# Minibinder edits against the bacterial ribonuclease VapC

Target, VapC: MTAVDTNILLDLFGADARFGSRSKEGVRNSLAKGRLVACEVVWAEVAGFFASPAAAREAMGRLGVEFEAVDLETALTASAAWKTYRDRGGRRERVVADFLIGAHALHQADRLLTRDRGFYRTYFSRLKVIDPVRE

Starting binder: GDDDDEAREALARRLEEKMENILQALIREADGDPEMLEVVRQAKEAFAEFKRRAPEMDEAELRAFYEAFQKATEPYLIDLR

The site on VapC combined hydrophobic side chains (Leu12, Phe13, Phe49, Phe50, Leu63), small residues (Gly14, Ala15, Ala51, Ser52, Ala54, Ala55, Ala59) and charged ones (Lys24, Arg28, Glu58, Arg62). The binder had three helices and began with no reliable placement on the target. All structures and binding effects here were computed, and only experiments could confirm them.

Each candidate was made from the best design so far and compared with it.

## Candidate 1: I78Y

With I78Y, in helix 3, predicted affinity fell. Neither version had a dependable pose, so contacts could not explain why the larger aromatic side chain fared worse.

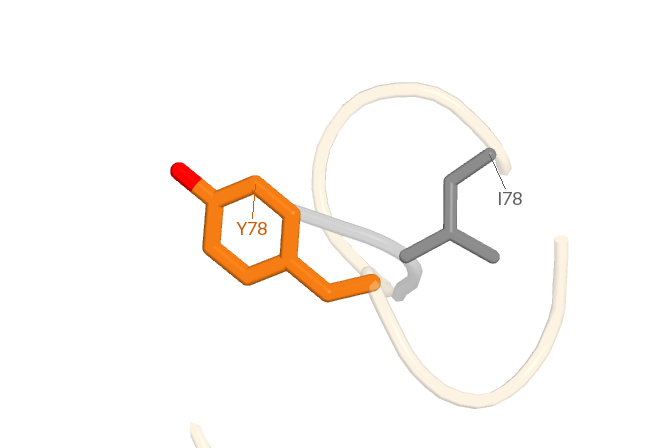
I78Y, with the old binder laid onto the new pose and no target residue near enough to draw; close-ups show old side chains in gray, new ones in orange and target residues in blue. Each close-up shows one of several predicted models, with close polar atoms joined by dashes; the description keeps to bonds found in a majority of the models.

## Candidate 2: N21F and L80E

Together, N21F and L80E were expected to reduce affinity. Helix 1 gained an aromatic ring and the C-terminal tail traded a hydrophobic side chain for an acid. Placement remained uncertain, leaving the cause unknown.

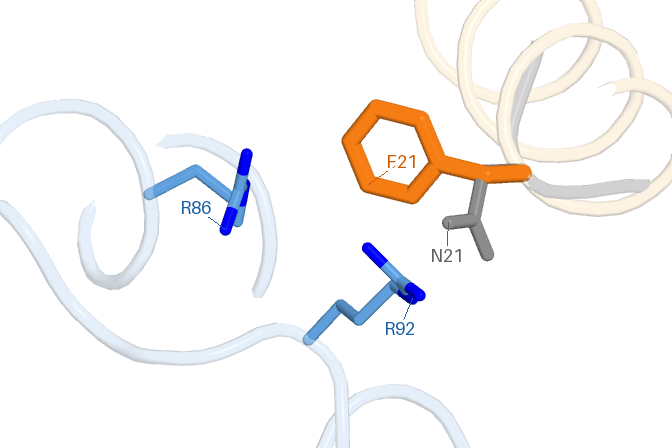
N21F with target Arg86 and Arg92, the old binder laid onto the new pose.

## Candidate 3: L77K

Predicted affinity also decreased with L77K, which put a positive charge in place of a helix 3 leucine. Again there were no trustworthy contacts to interpret, and the starting design stayed.

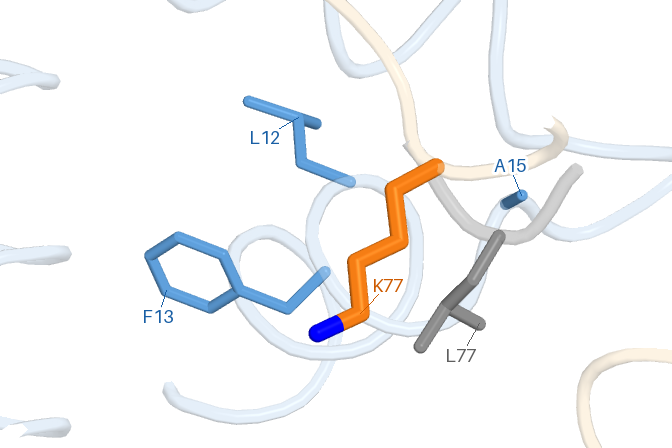
L77K with target Leu12, Phe13 and Ala15, the old binder laid onto the new pose.

## Candidate 4: K18P and E74I

K18P and E74I raised predicted affinity, and both were carried forward. The binder now had a defined pose, with Pro18 in helix 1 against target Phe49 and Ile74 in helix 3 against target Phe13 and Phe50. Nonpolar side chains plausibly suited this aromatic patch better than charges, which are costly to bury. Neither edit was tested alone.

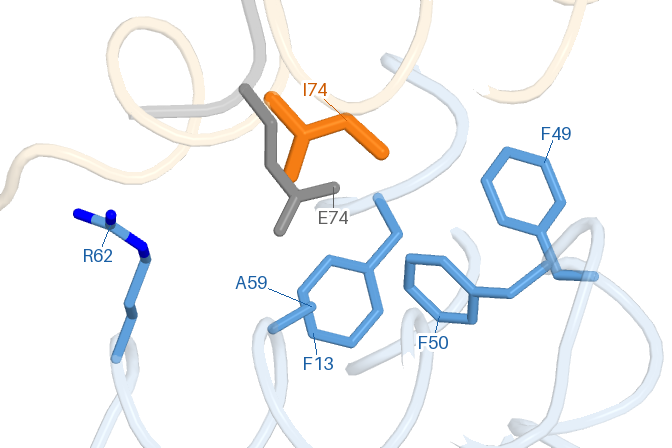
E74I among target Phe13, Phe49, Phe50, Ala59 and Arg62.

## Candidate 5: Q70P and L77N

Predicted affinity fell sharply with Q70P and L77N. Binder Gln70 had hydrogen-bonded to the backbone of target Phe49 and Ala51 and rested on Phe50. Binder Leu77 had touched target Ala15, with a backbone hydrogen bond to Lys24. The candidate could no longer be placed reliably. Proline may have distorted helix 3, or asparagine may have been too polar for leucine's place.

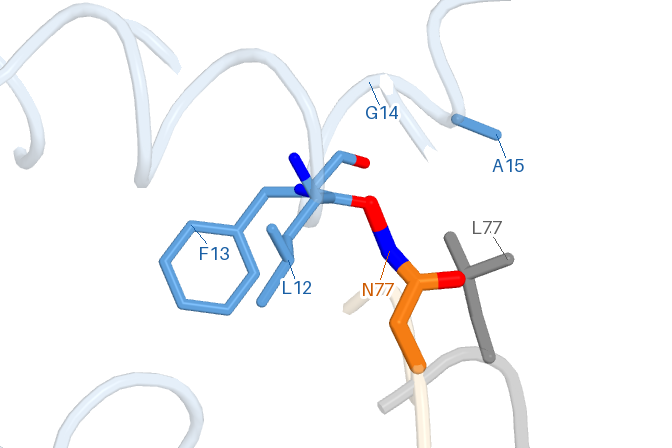
L77N near target Leu12, Phe13, Gly14 and Ala15.

## Candidate 6: N21A and Q70R

The pair N21A and Q70R was expected to reduce affinity greatly, and the pose became uncertain. Binder Asn21 had only grazed target Gly14 and Ala15, while Gln70 had sat closely against the Phe49–Ala51 stretch. A long, charged arginine may have fitted poorly there, although the two edits were not separated.

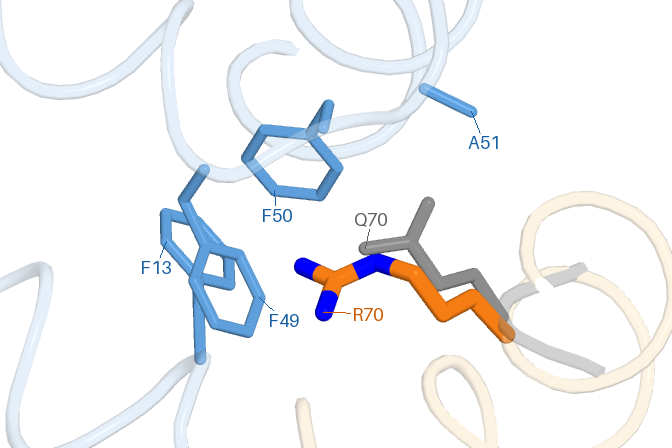
Q70R with target Phe13, Phe49, Phe50 and Ala51, the candidate laid onto the earlier design's pose.

## Candidate 7: K71F

K71F left predicted affinity about level and was not kept. In helix 3, Lys71 had made no lasting contact, whereas phenylalanine lay against target Ala55 and Glu58. The added contact brought no clear benefit.

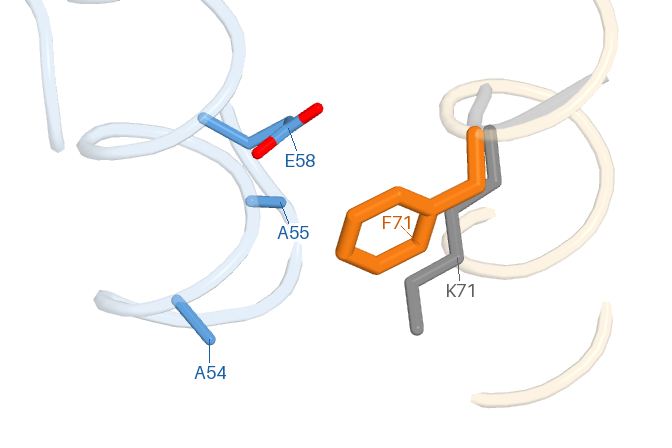
K71F beside target Ala54, Ala55 and Glu58.

## Candidate 8: E67M and L80Y

Predicted affinity decreased with E67M and L80Y. Met67 kept glutamate's contact with target Ala51 but lost its hydrogen bond to Ser52. Leu80 had nestled against target Lys24, Arg28 and Leu63, with a backbone hydrogen bond to Arg28; Tyr80 made only a backbone hydrogen bond to Lys24.

Nearby, binder Ile78 exchanged target Leu12 for Ala59, and binder Asp79 traded its backbone bond to target Lys24 for a salt bridge with Arg62. These shifts suggested that tyrosine had unseated the tail, though either edit could have contributed to the decrease.

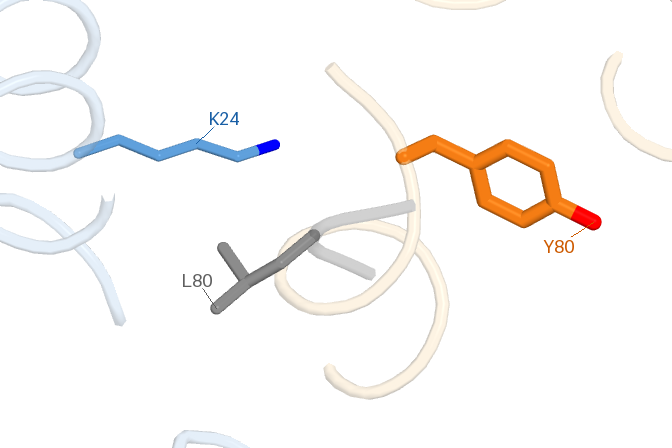
L80Y with target Lys24, the old binder laid onto the new pose.

## Candidate 9: Y66W

Y66W produced a large rise in predicted affinity and was carried forward. Tyr66, in helix 3, had only brushed target Phe49. Tryptophan lay against Phe49 and Ala51 and hydrogen-bonded to the Phe49 backbone. Its broader ring and NH donor probably suited a spot offering both nonpolar surface and a backbone carbonyl. The gain came even though binder Ile74 lost contact with target Phe50.

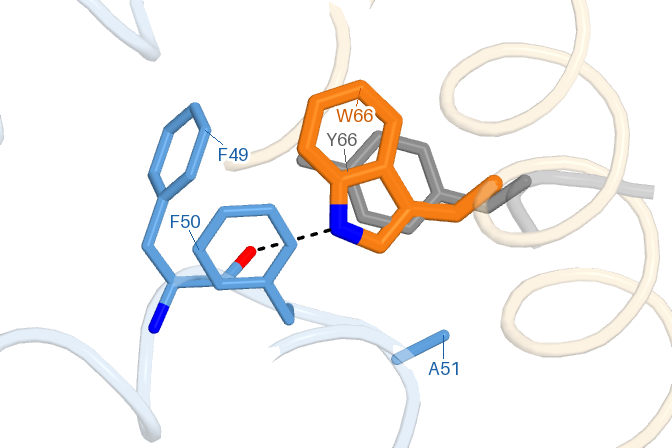
Y66W beside target Phe49, Phe50 and Ala51.

## Candidate 10: Q70S and R81D

Predicted affinity hardly moved with Q70S and R81D, and neither was kept. The short Ser70 lost glutamine's contacts with target Phe49, Phe50 and Ala51, while the binder's terminal residue stayed uninvolved. Binder Ile74 lost target Phe13, Leu77 lost Ala15, and Ile78 exchanged Leu63 for Ala59. The contacts did not explain this tolerance, but Gln70 appeared dispensable in this combination.

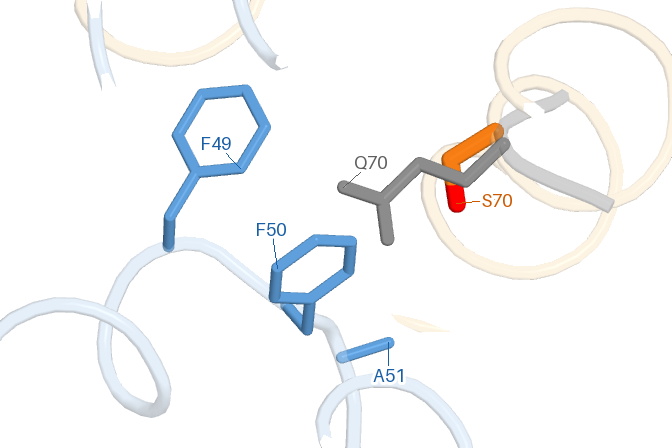
Q70S beside target Phe49, Phe50 and Ala51.

## Candidate 11: K71F

Tried with Trp66 present, K71F again left predicted affinity essentially unchanged. Phenylalanine reached target Ala55 and Glu58, where lysine had no stable partner. Binder Glu67 also gained a hydrogen bond to target Ser52, and binder Ile74 regained target Phe50. Despite the fuller interface, the edit was not adopted.

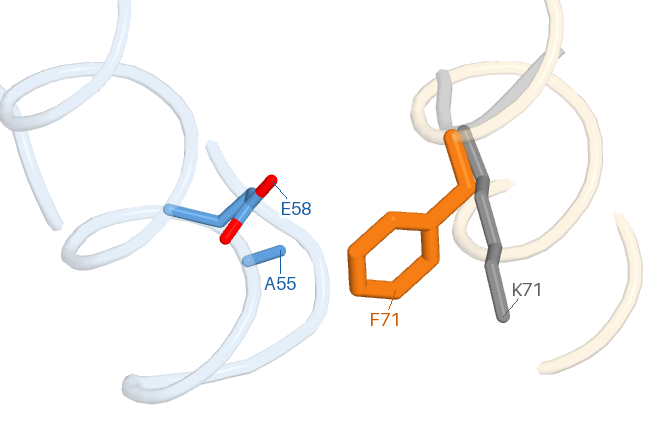
K71F with target Ala55 and Glu58.

## Candidate 12: P75M and L77F

Combining P75M and L77F in helix 3 lowered predicted affinity. Pro75 had touched target Arg62, and methionine added Glu58 and Ala59. Phe77 kept leucine's contact with target Ala15 and its backbone bond to Lys24, but lost Phe13. Binder Ile78 lost target Leu63, while binder Leu80 gained target Val27. The bulkier pair may have disturbed the fit at the end of the helix.

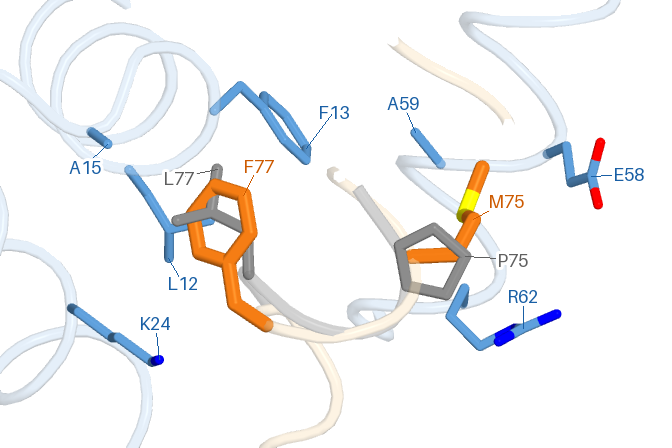
L77F and P75M with target Leu12, Phe13, Ala15, Lys24, Glu58, Ala59 and Arg62.

## Candidate 13: R53G

R53G made little difference to predicted affinity and was not retained. Neither arginine nor glycine at this helix 2 position engaged the target consistently.

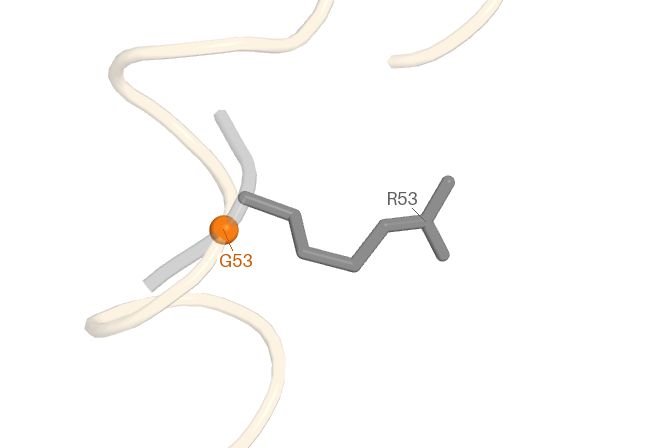
R53G, with no target residue close enough to draw.

## Candidate 14: K71F and I78T

With K71F and I78T, predicted affinity increased, and both edits were carried forward. Unlike lysine, Phe71 covered target Ala54, Ala55 and Glu58. Thr78 kept isoleucine's contacts with target Phe13, Arg62 and Leu63 but gave up Leu12. Binder Glu67 gained a hydrogen bond to target Ser52, Ile74 moved from Phe13 to Phe50 and Ala59, and Leu77 left Ala15.

Because K71F alone had been neutral on the same design, adding I78T made the difference, though it may have needed Phe71. The smaller, still branched threonine perhaps let helix 3 settle more comfortably.

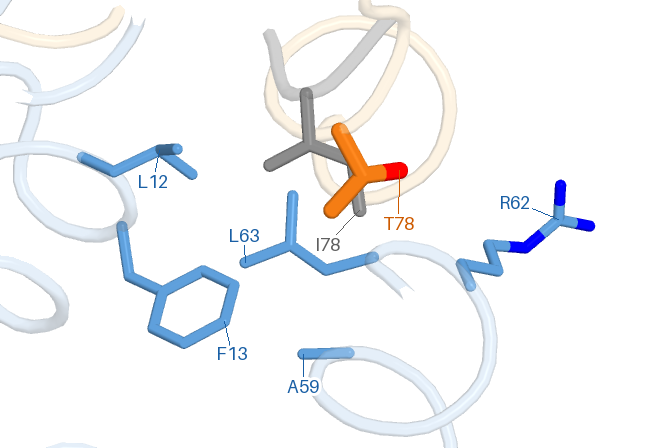
I78T among target Leu12, Phe13, Ala59, Arg62 and Leu63.

## Candidate 15: F71R and L80A

A steep fall in predicted affinity followed F71R and L80A. Arg71 merely skimmed target Glu58, losing phenylalanine's contacts with Ala54 and Ala55. Ala80 lost all of leucine's contacts with target Lys24, Arg28 and Leu63. Hydrogen bonds from binder Glu67 to target Ser52 and from binder Asp79 to target Lys24 also disappeared. The loss of nonpolar packing at both positions was a plausible cause, but their shares were unknown.

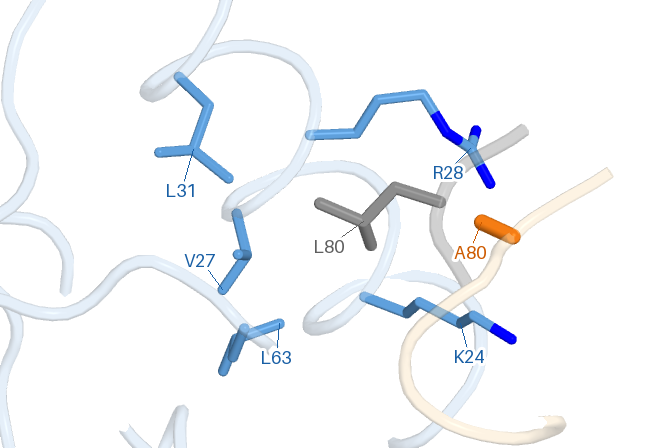
L80A near target Lys24, Val27, Arg28, Leu31 and Leu63.

## Candidate 16: L37E

Predicted affinity held roughly steady with L37E, which was not kept. This helix 2 position had no persistent target contact as either leucine or glutamate.

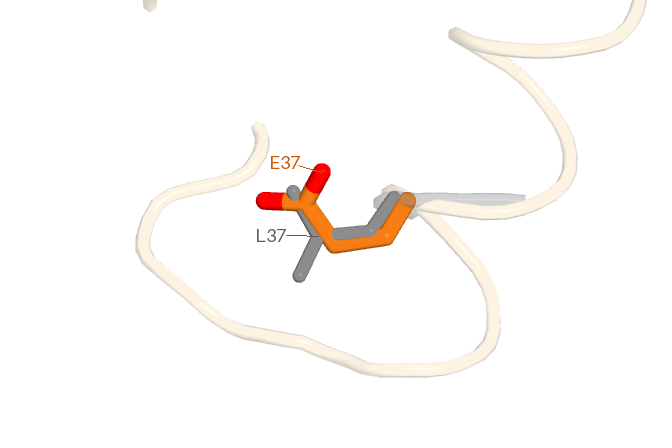
L37E, with no target residue within drawing range.

## Candidate 17: I74K

I74K was expected to reduce affinity severely. Binder Ile74 had sat against target Phe50 and Ala59, and with lysine the pose was no longer dependable. Burying a charge in this nonpolar patch was the likely problem, consistent with the uncertain placement of designs carrying Glu74.

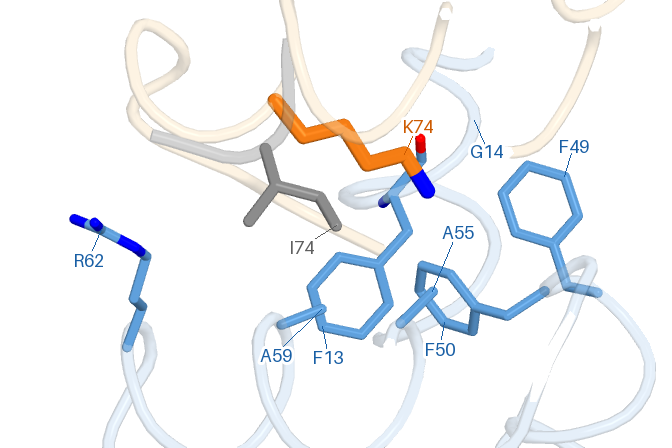
I74K near target Phe13, Phe49, Phe50 and Ala59, the candidate laid onto the earlier design's pose.

## Candidate 18: D31E

D31E had no appreciable effect on predicted affinity and was not adopted. It lengthened an acidic side chain in a binder loop that made no regular target contact at this position, before or after.

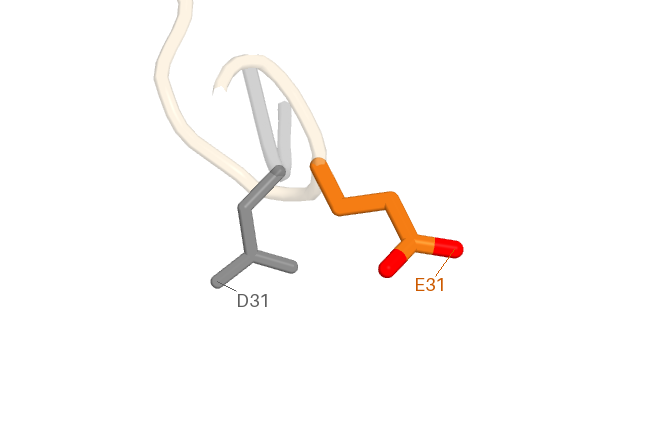
D31E, with no target residue near enough to show.

## Final design: K18P, Y66W, K71F, E74I and I78T

Candidate 14 was the best overall, with a confidently modelled interface and predicted affinity far above that of the start.

Final binder: GDDDDEAREALARRLEEPMENILQALIREADGDPEMLEVVRQAKEAFAEFKRRAPEMDEAELRAFWEAFQFATIPYLTDLR

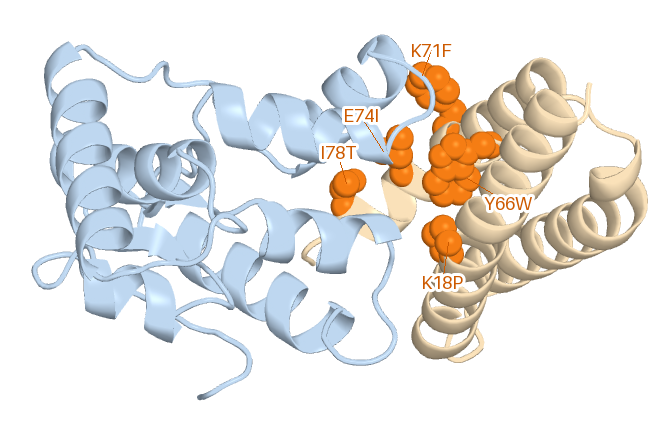
The final complex, with the target in pale blue, the binder in pale orange and side chains that differ from the start as orange spheres.

## What the predictions favored against VapC

Helix 3 and the tail carried most of the interface. The clearest preferences were tryptophan at binder position 66, combining packing with a hydrogen bond to the target's Phe49 backbone, and a hydrophobic residue at 74, against target Phe50 and Ala59. Compact Thr78 was favored alongside Phe71, which was neutral alone. Leu80 appeared to hold the tail against target Lys24, Arg28 and Leu63.

Binder Glu67 and Gln70 supplied hydrogen bonds along the target's Phe49–Ser52 stretch, although serine was tolerated at 70 in one pair. From helix 1, Pro18, Asn21 and Ile22 met target Phe49, Ala15 and Gly14 respectively, and Glu29 formed a salt bridge with target Lys24.

The predictions argued against a charge at binder position 74, tyrosine at 78 and lysine at 77, the last two tested only before a pose emerged. From paired edits, they also cautioned against proline or arginine at 70, extra bulk at 75 and 77, and replacing Leu80. Edits away from the interface, at 31, 37 and 53, offered no predicted gain.